Researcher: The target is a TfoX/Sxy family protein from an Actinomycetes bacterium. The site spans several helices and neighbouring loops, and the binder is an antibody Fv.

Target sequence: MTDEPEAYRRLVEALLASDPAVSEAQMMGMPSLKLGSKMFGGLTGGHLVLRIGRGRAGELIESGRAKPFDPSGRDRPMKDWAMFPEPDDDWLALAEEAKGQTL

Starting binder: VH: DVKLQESGGGLVQPGGSLKLSCAASGFSFSVDSMSWVRQTPEKRLEWVAYISGTGTVIYYPDTVKGRFTISRDNAKNTLYLQMNSLKEDTAMYYCARRPFSSGGSPGGEVWGAGTTVTVSS VL: DIQMTQSPSSLSASLGGKVTITCKASQDIHGYLAWYQHKPGKGPRLLIHYTSKLAPGIPSRFSGSGSGRDYSFSISNLEPEDIATYYCLQALPIRTFGGGTKLEIK

Backbone model:
Amino acid sequence: MTDEPEAYRRLVEALLASDPAVSEAQMMGMPSLKLGSKMFGGLTGGHLVLRIGRGRAGELIESGRAKPFDPSGRDRPMKDWAMFPEPDDDWLALAEEAKGQTL
Amino acid sequence: DVKLQESGGGLVQPGGSLKLSCAASGFSFSVDSMSWVRQTPEKRLEWVAYISGTGTVIYYPDTVKGRFTISRDNAKNTLYLQMNSLKEDTAMYYCARRPFSSGGSPGGEVWGAGTTVTVSS
Amino acid sequence: DIQMTQSPSSLSASLGGKVTITCKASQDIHGYLAWYQHKPGKGPRLLIHYTSKLAPGIPSRFSGSGSGRDYSFSISNLEPEDIATYYCLQALPIRTFGGGTKLEIK
Repeated sequence: MTDEPEAYRRLVEALLASDPAVSEAQMMGMPSLKLGSKMFGGLTGGHLVLRIGRGRAGELIESGRAKPFDPSGRDRPMKDWAMFPEPDDDWLALAEEAKGQTL
Repeated sequence: DVKLQESGGGLVQPGGSLKLSCAASGFSFSVDSMSWVRQTPEKRLEWVAYISGTGTVIYYPDTVKGRFTISRDNAKNTLYLQMNSLKEDTAMYYCARRPFSSGGSPGGEVWGAGTTVTVSS
Repeated sequence: DIQMTQSPSSLSASLGGKVTITCKASQDIHGYLAWYQHKPGKGPRLLIHYTSKLAPGIPSRFSGSGSGRDYSFSISNLEPEDIATYYCLQALPIRTFGGGTKLEIK
């Protein structure tokens, strides 16, 4: 049985169905999403994380739509990523933005 | 207060063009996705365009793809819909901020009052 | 594009009663299904998203369920303010509405 939130599973199924270049992977035990060979998203602590670019990530975090992604826990957030703690219908559209940034 | 105001509707002949505008105020416009949604005279709702906050993600249904172009000017807080080759497009056109989303900004999902487009020979 | 078949196109029910509306998608939509209420002179109002999650401020007498291609929406304890047209929306990137259901209270 997976421990993944249902919203993450729904996101992954929708992405895999629509884009053959998207695949699932594991990165240091974290479920992750790749476009070709490049990671653009994943799940940590039940929260969606996306590589969405520094400008966009900063804007989303400043507005309160997202939180910093700090996988080390040492107050060193990855500036081109953002964390989305609440499942939202927008997760799919945000994942599409992250895919575009990864190209 | 969060407010959306559409303009640019009117009467147009088949094959003609119109450009709709939606002026936005009261929120950080560039953060949020925007859409155009129309209600036909038969009272059907149709999603006609989607654009992400940055403008980098855009979707159209087949019914308007190639004829309609959504765009935004984040410096002017304005959303646009360029409509070309008009045909069965008579409807009330609404702009909407983050429709179907329950995201946490004050006002949440917001719709304008709409602007009417009539395609008539 | 994904077609949404919504049934019925209209229905009539009594105050305090319960109604159920269904939508069937032309392909799996992975639970990306919302329900909207639309009244004349107002913009559409989100009731339910992610198949079953109530939007903020929406009373629990509204409910939704489903999976895959098949989805249902119910209103229990019907009140006069529930007179409206109801639409499903599949919320995958190319979004499409169902044809709508006009609800009348008799």

Modeller: Every structure and binding change here is a computational prediction, not an observation. H: and L: mark the binder's heavy and light chains, target residues have no prefix, and numbering is sequential along each chain. Each candidate is made from and compared with the parent sequence, the best design so far.

Initially, H:Val31 lies against Glu59, Ser63 and Arg65, H:Asp32 forms a salt bridge with Arg65, and H:Val57 meets Glu96 and Glu97. The light chain covers the helix around Arg10 and reaches Asp89 and Leu92.

Researcher: What happens with H:Val57 to Leu, H:Phe100 to Leu and L:Tyr32 to Leu?

Modeller: Predicted affinity increases, and this becomes the parent sequence. H:Leu57 keeps the contacts with Glu96 and Glu97, while H:Leu100, in CDR-H3, rests on Asp90, which phenylalanine only grazed. L:Leu32 holds Arg10 but gives up Leu11 and Leu92. New hydrogen bonds include H:Ser102 to Asp88 and H:Ser105 to Arg65. CDR-H3 may fit more closely, though no single mutation can take the credit.

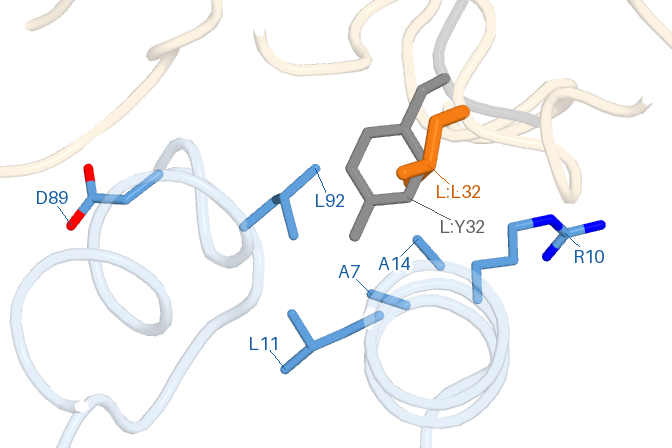
L:Tyr32 to Leu near Arg10, Leu11 and Leu92, with the old side chain gray, the new one orange and target residues blue. Dashes in these pictures mark polar contacts in a single prediction; only those that persist from model to model count as bonds in the text.

Researcher: And H:Val31 to Ile with L:His30 to Tyr?

Modeller: That candidate ranks far worse. In CDR-H1, isoleucine keeps the backbone hydrogen bond to Arg56 but loses Glu59 and Leu60. In CDR-L1, tyrosine adds Ala17 to histidine's contacts with Glu13 and Ala14. Hydrogen bonds from H:Ser105 to Arg65 and L:Tyr50 to Trp91 disappear, so the losses may outweigh the added reach.

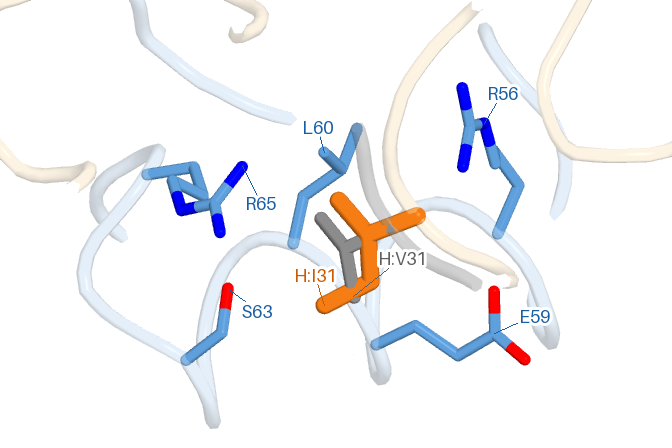
H:Val31 to Ile beside Arg56, Glu59, Leu60 and Arg65.

Researcher: What about H:Asp32 to Glu, H:Tyr50 to Asp and H:Ser102 to Tyr?

Modeller: Predicted affinity decreases sharply. In the parent sequence, H:Asp32 pairs with Arg65, H:Tyr50 brushes Ala93, and H:Ser102 bonds backbone to backbone with Asp88. No reliable pose emerges, so the new contacts are unknown. Lengthening a salt-bridge partner or adding negative charge near an acidic surface could contribute.

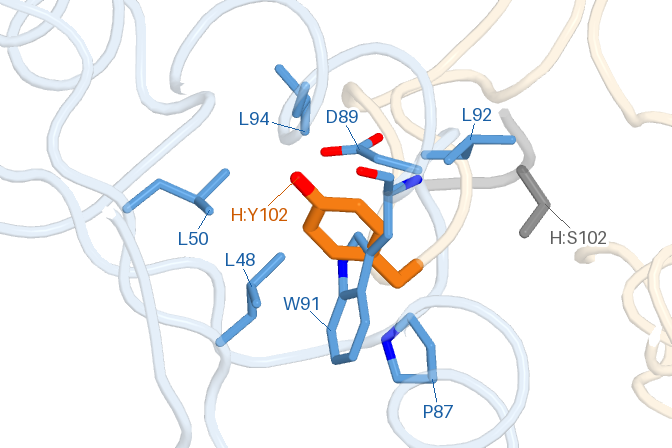
H:Ser102 to Tyr, laid onto the parent's pose, with Pro87, Asp89 and Trp91.

Researcher: How does H:Gly103 to Leu fare alongside L:His30 to Tyr?

Modeller: It is a much poorer predicted binder. Glycine skimmed Asp88 and Asp89, and leucine only skims Pro87 and Asp88, while tyrosine meets Glu13 and Ala14 as histidine did. The pose shifts, parting H:Val31 from Ser63 and H:Arg98 from Arg65. The added bulk appears to buy little packing here.

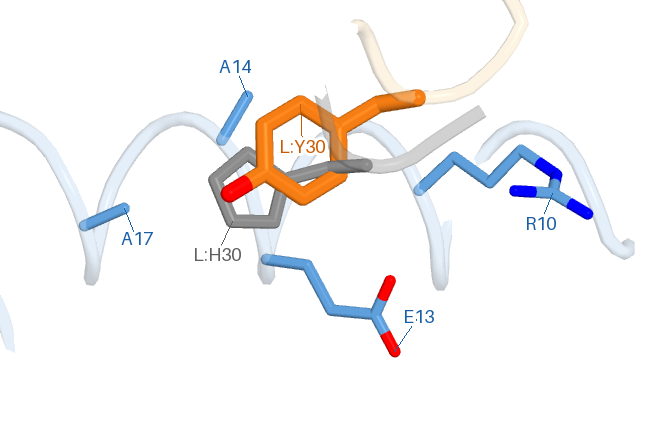
L:His30 to Tyr with Arg10, Glu13, Ala14 and Ala17.

Researcher: Take H:Tyr50 to Ile, H:Ser101 to Tyr and L:Thr51 to Glu.

Modeller: Together they are predicted to be very harmful. The original contacts are all marginal: H:Tyr50 with Ala93, H:Ser101 with the acidic run from Asp88 to Asp90, and L:Thr51 with Arg10. The candidate cannot be placed with confidence, and those faint contacts do not explain the drop.

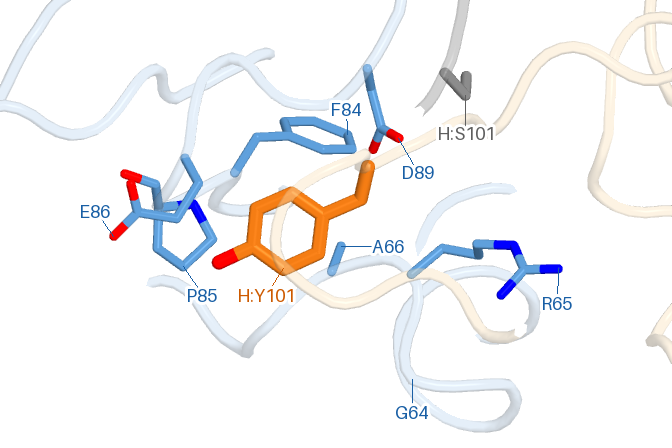
H:Ser101 to Tyr, superimposed on the parent's pose, near Arg65, Phe84 and Glu86.

Researcher: What of H:Tyr59 to Phe, H:Ser102 to Leu, L:His49 to Tyr and L:Lys53 to Gln?

Modeller: This ranks far worse, and its pose is uncertain. Beforehand, H:Tyr59 grazes Glu96, H:Ser102 has its backbone bond with Asp88, L:Lys53 leans on Pro87, and framework residue L:His49 has no stable contact. Removing a positive charge near the acidic run may hurt, as might crowding CDR-H3.

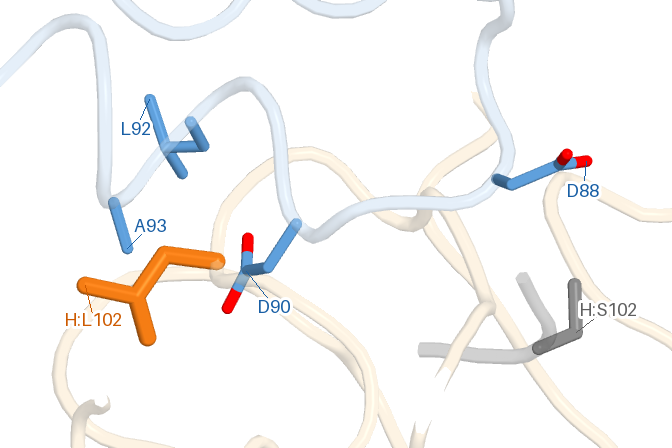
H:Ser102 to Leu, placed in the parent's pose, with Asp88, Asp90 and Leu92.

Researcher: And H:Thr54 to Ser with H:Gly103 to Leu?

Modeller: There is a large decrease in predicted affinity. Both positions had only glancing contacts; now H:Ser54 hydrogen-bonds to Glu97 and H:Leu103 lies against Glu86. But the binder shifts, breaking the H:Arg98 salt bridge to Asp89, the H:Leu100 contact with Asp90 and the H:Ser102 bond to Asp88. The local gains seem to cost the hold on the acidic run.

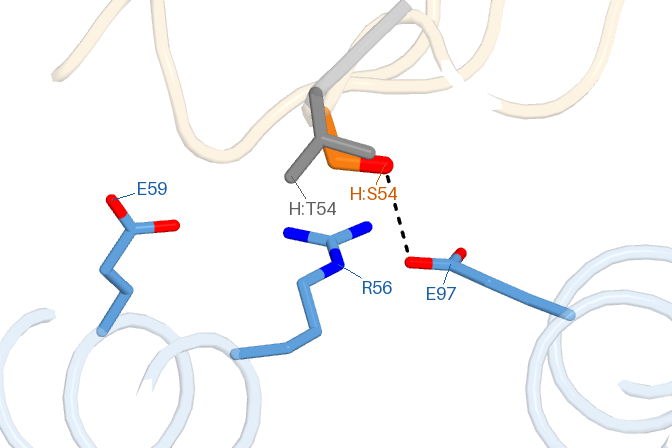
H:Thr54 to Ser among Arg56, Glu59 and Glu97.

Researcher: Consider H:Val31 to Tyr, H:Ser105 to Lys and L:His49 to Phe.

Modeller: They give a far poorer predicted binder, without a dependable pose. Valine was nestled among Glu59, Leu60, Ser63 and Arg65, the H:Ser105 backbone bonded to Arg65, and L:His49 had no lasting partner. Tyrosine may be too large for valine's niche, and lysine could repel Arg65.

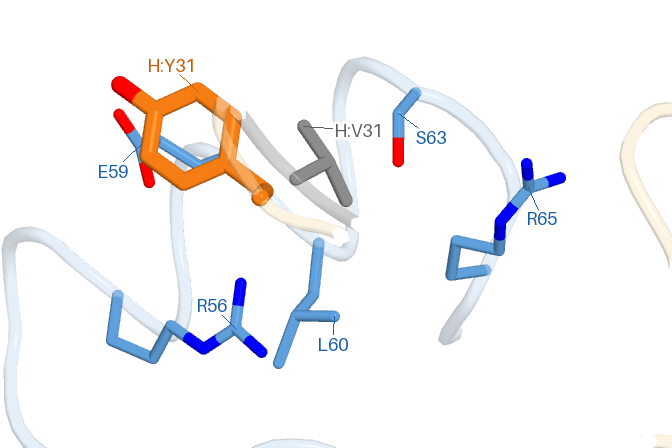
H:Val31 to Tyr, overlaid on the parent's pose, with Glu59, Leu60, Ser63 and Arg65.

Researcher: Suppose we combine H:Val31 to Ile, H:Pro99 to Ser, H:Gly103 to Leu and L:Leu32 to Tyr.

Modeller: That is a better predicted binder, and all four mutations carry forward. Where leucine met only Arg10, the restored L:Tyr32 also reaches Ala14, Asp89 and Leu92 and hydrogen-bonds to the Leu11 backbone, a role suited to a broad ring with a hydroxyl. H:Leu103 meets Glu86, H:Ile31 loses Leu60 and Ser63, and H:Ser99 grazes Asp90 as proline did.

Elsewhere, H:Tyr59 bonds to Glu96, H:Leu100 reaches Leu94, and H:Ser101 replaces H:Ser102 in bonding to Asp88. Both H:Ile31 and H:Leu103 appeared in lower-ranked candidates, so their value may depend on context. Perhaps removing proline lets the loop accommodate leucine.

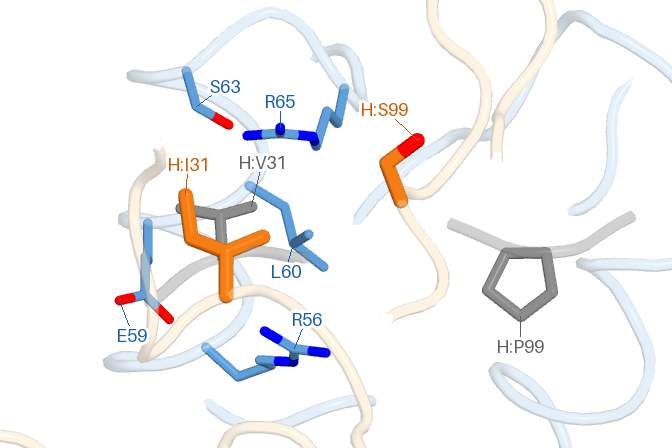
H:Val31 to Ile and H:Pro99 to Ser, with Arg56, Glu59 and Arg65.

Researcher: What about H:Gly108 to Lys with L:His30 to Tyr?

Modeller: The pair is predicted to be helpful and joins the parent sequence. Glycine had no stable contact, whereas lysine's long, positive side chain forms salt bridges with Asp88 and Asp90. L:Tyr30 adds Ala17, and H:Ser101 switches from Asp88 to Arg65. Charge pairing is a plausible reason, although neither mutation is tested alone.

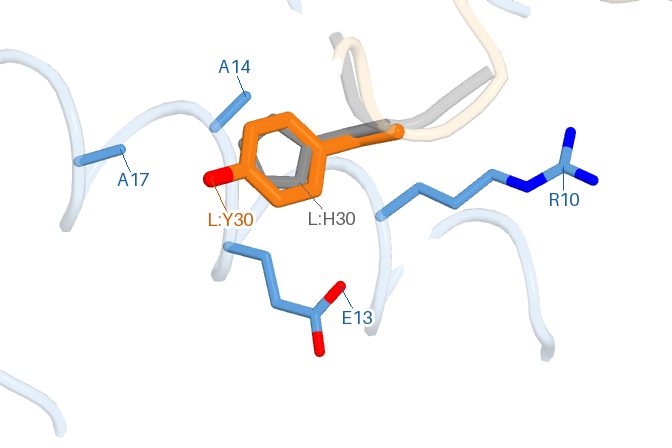
L:His30 to Tyr beside Glu13, Ala14 and Ala17.

Researcher: And H:Ser99 to Glu, H:Leu103 to Ile, H:Lys108 to Arg and L:Leu92 to Gln?

Modeller: Predicted affinity decreases steeply. H:Glu99 gains a salt bridge to Arg65, H:Ile103 trades Arg65 for Gly64 and Lys67, and L:Gln92 settles against the target's Leu92, previously just brushed. However, H:Arg108 keeps neither of lysine's salt bridges, and L:Lys53 loses its own to Asp88. Those losses may dominate; positive charge alone apparently does not secure the pairing.

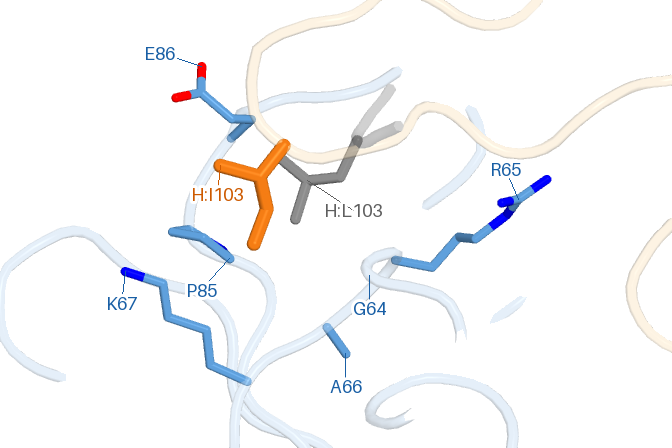
H:Leu103 to Ile with Gly64, Arg65, Lys67, Pro85 and Glu86.

Researcher: How do L:Leu92 to Ile and L:Pro93 to Tyr fare?

Modeller: The candidate ranks much worse and has no trustworthy pose. These CDR-L3 residues only skimmed Ala14, Leu92 and Glu96, so contacts explain little. Exchanging a rigid proline for a bulky aromatic might reshape the loop.

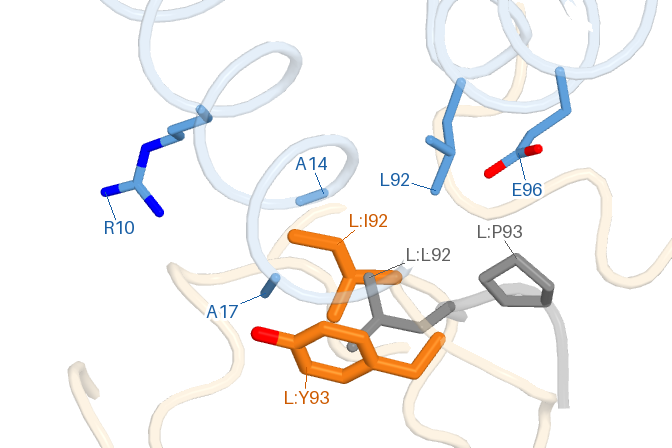
L:Leu92 to Ile and L:Pro93 to Tyr near the target's Ala14, Leu92 and Glu96.

Researcher: What happens with H:Tyr50 to Phe and H:Tyr59 to Met?

Modeller: That is a poorer predicted binder. In CDR-H2, H:Tyr50 brushed Ala93 and H:Tyr59 hydrogen-bonded to Glu96; neither replacement stays in touch with the target. H:Thr56 gains a bond to Glu97, but H:Ser101 leaves Arg65. Losing the hydroxyl facing Glu96 may contribute.

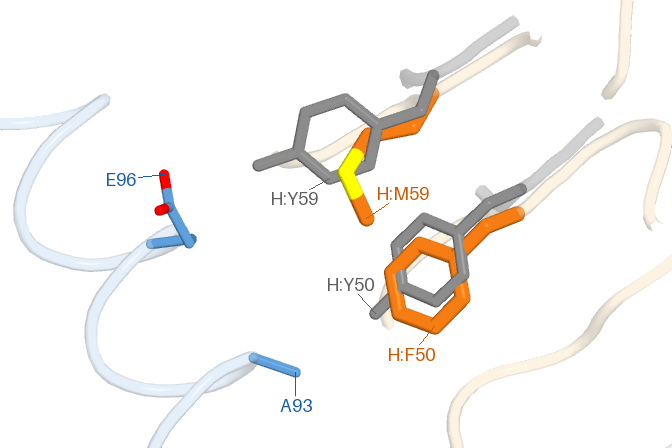
H:Tyr59 to Met and H:Tyr50 to Phe, with Ala93 and Glu96.

Researcher: Take H:Ser30 to Asp, H:Ile31 to Lys and L:Lys53 to Arg.

Modeller: The combination is predicted to be very harmful, and its placement is unresolved. Previously, H:Ser30 grazed Arg56 and Glu59, H:Ile31 met both plus Arg65, and L:Lys53 paired with Asp88. Aspartate near Glu59 and lysine near two arginines could each introduce repulsion.

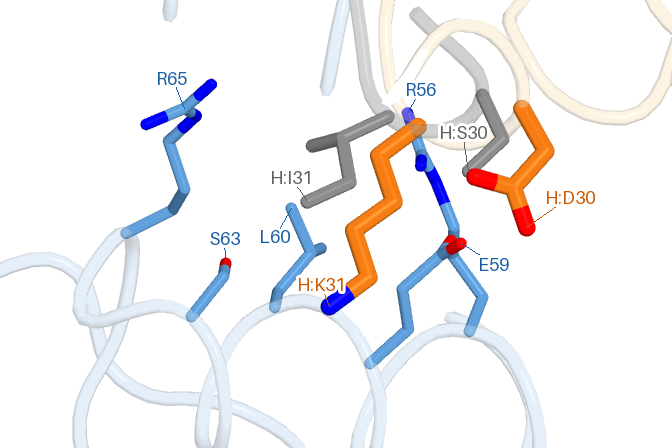
H:Ile31 to Lys and H:Ser30 to Asp, laid onto the parent's pose, with Arg56, Glu59 and Arg65.

Researcher: And H:Ile31 to Gln with H:Thr54 to Lys?

Modeller: It ranks far worse and adopts a different pose. Glutamine loses isoleucine's contacts with Arg56, Glu59 and Arg65. Threonine rested on Arg56, whereas H:Lys54 lies against Glu86. The patch around Arg56 probably prefers compact, uncharged partners.

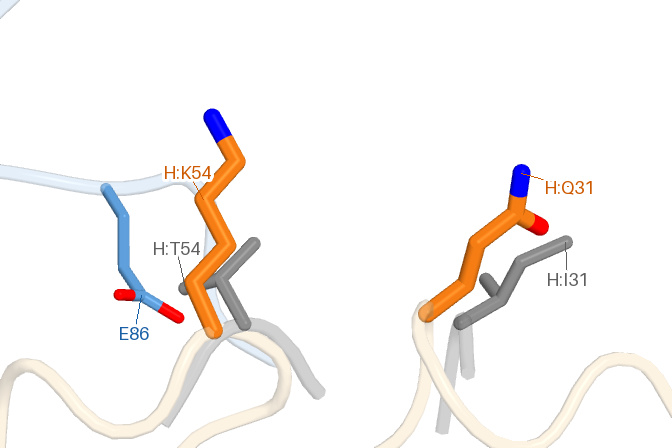
H:Ile31 to Gln and H:Thr54 to Lys with Glu86, the parent laid onto the new pose.

Researcher: What of H:Ile31 to Val, H:Leu57 to Val, H:Leu100 to Phe and H:Leu103 to Gly?

Modeller: These reversions greatly decrease predicted affinity. Both valines preserve the existing contacts, and H:Phe100 even adds Arg65, Phe84 and Asp88. But H:Gly103 gives up Arg65, Pro85 and Glu86, and H:Ser101 loses Arg65. The ring's extra contacts seemingly cannot compensate for losses along the loop.

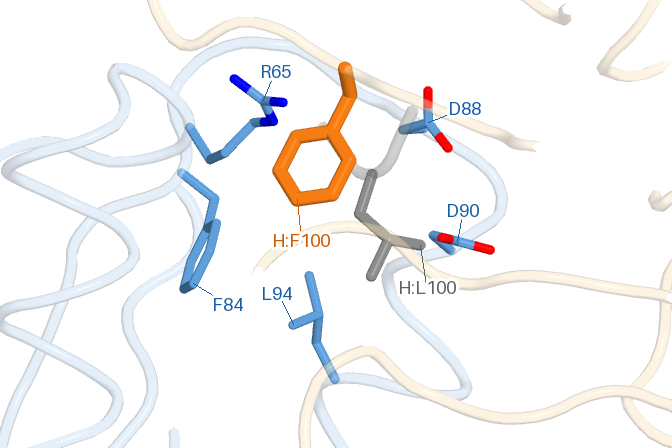
H:Leu100 to Phe with Arg65, Phe84, Asp88, Asp90 and Leu94, the parent overlaid on the new pose.

Researcher: How about L:Tyr30 to Phe and L:Tyr50 to Thr?

Modeller: They make a much poorer predicted binder. L:Phe30 retains tyrosine's packing and adds a backbone bond to Arg10. The smaller L:Thr50 keeps Arg10 and Asp89 but loses Ala7 and Asp88. H:Arg98 moves from Asp89 to Asp88, and H:Tyr59 loses its bond to Glu96. The L:Tyr50 ring may help span the helix and acidic run.

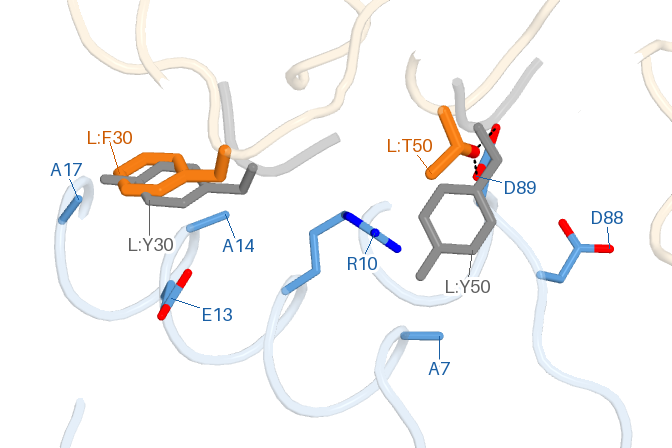
L:Tyr30 to Phe and L:Tyr50 to Thr, with Ala7, Arg10, Ala14, Asp88 and Asp89.

Researcher: Which design ranks best overall?

Modeller: The candidate that introduced H:Lys108 with L:Tyr30. It also carries H:Ile31, H:Leu57, H:Ser99, H:Leu100 and H:Leu103, ranks far better than the start, and has a confidently predicted interface.

Final binder: VH: DVKLQESGGGLVQPGGSLKLSCAASGFSFSIDSMSWVRQTPEKRLEWVAYISGTGTLIYYPDTVKGRFTISRDNAKNTLYLQMNSLKEDTAMYYCARRSLSSLGSPGKEVWGAGTTVTVSS VL: DIQMTQSPSSLSASLGGKVTITCKASQDIYGYLAWYQHKPGKGPRLLIHYTSKLAPGIPSRFSGSGSGRDYSFSISNLEPEDIATYYCLQALPIRTFGGGTKLEIK

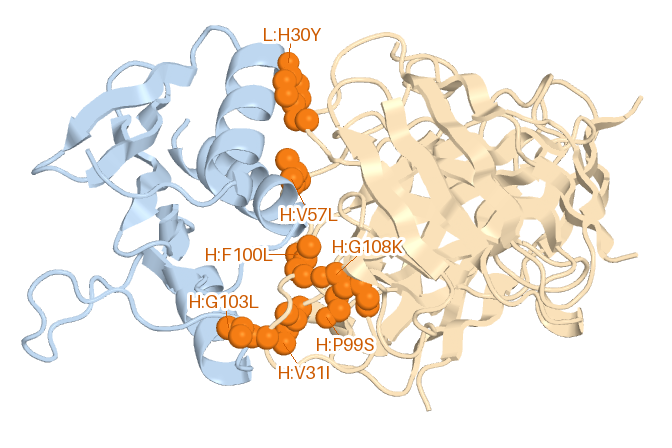
The final complex, with the target pale blue, the binder pale orange and side chains that differ from the start as orange spheres.

Researcher: What does this target want from a binder?

Modeller: The predictions favor positive partners for Asp88 to Asp90, supplied by H:Arg98, H:Lys108 and L:Lys53. Around Arg65 they favor acidic H:Asp32, small polar H:Ser101, and aliphatic H:Ile31 and H:Leu103. H:Leu100 and H:Leu57 cover the helix from Asp90 to Glu97, where H:Tyr59 adds a hydrogen bond. Aromatic L:Tyr30, L:Tyr32 and L:Tyr50 line the helix from Ala7 to Ala17.

They disfavor bulky replacements for H:Ser101, H:Ser102 or L:Pro93, long polar or aromatic residues replacing H:Ile31, shrinking L:Tyr50, and swapping the interface lysines for arginine. Because the mutations come in groups, each preference remains an inference.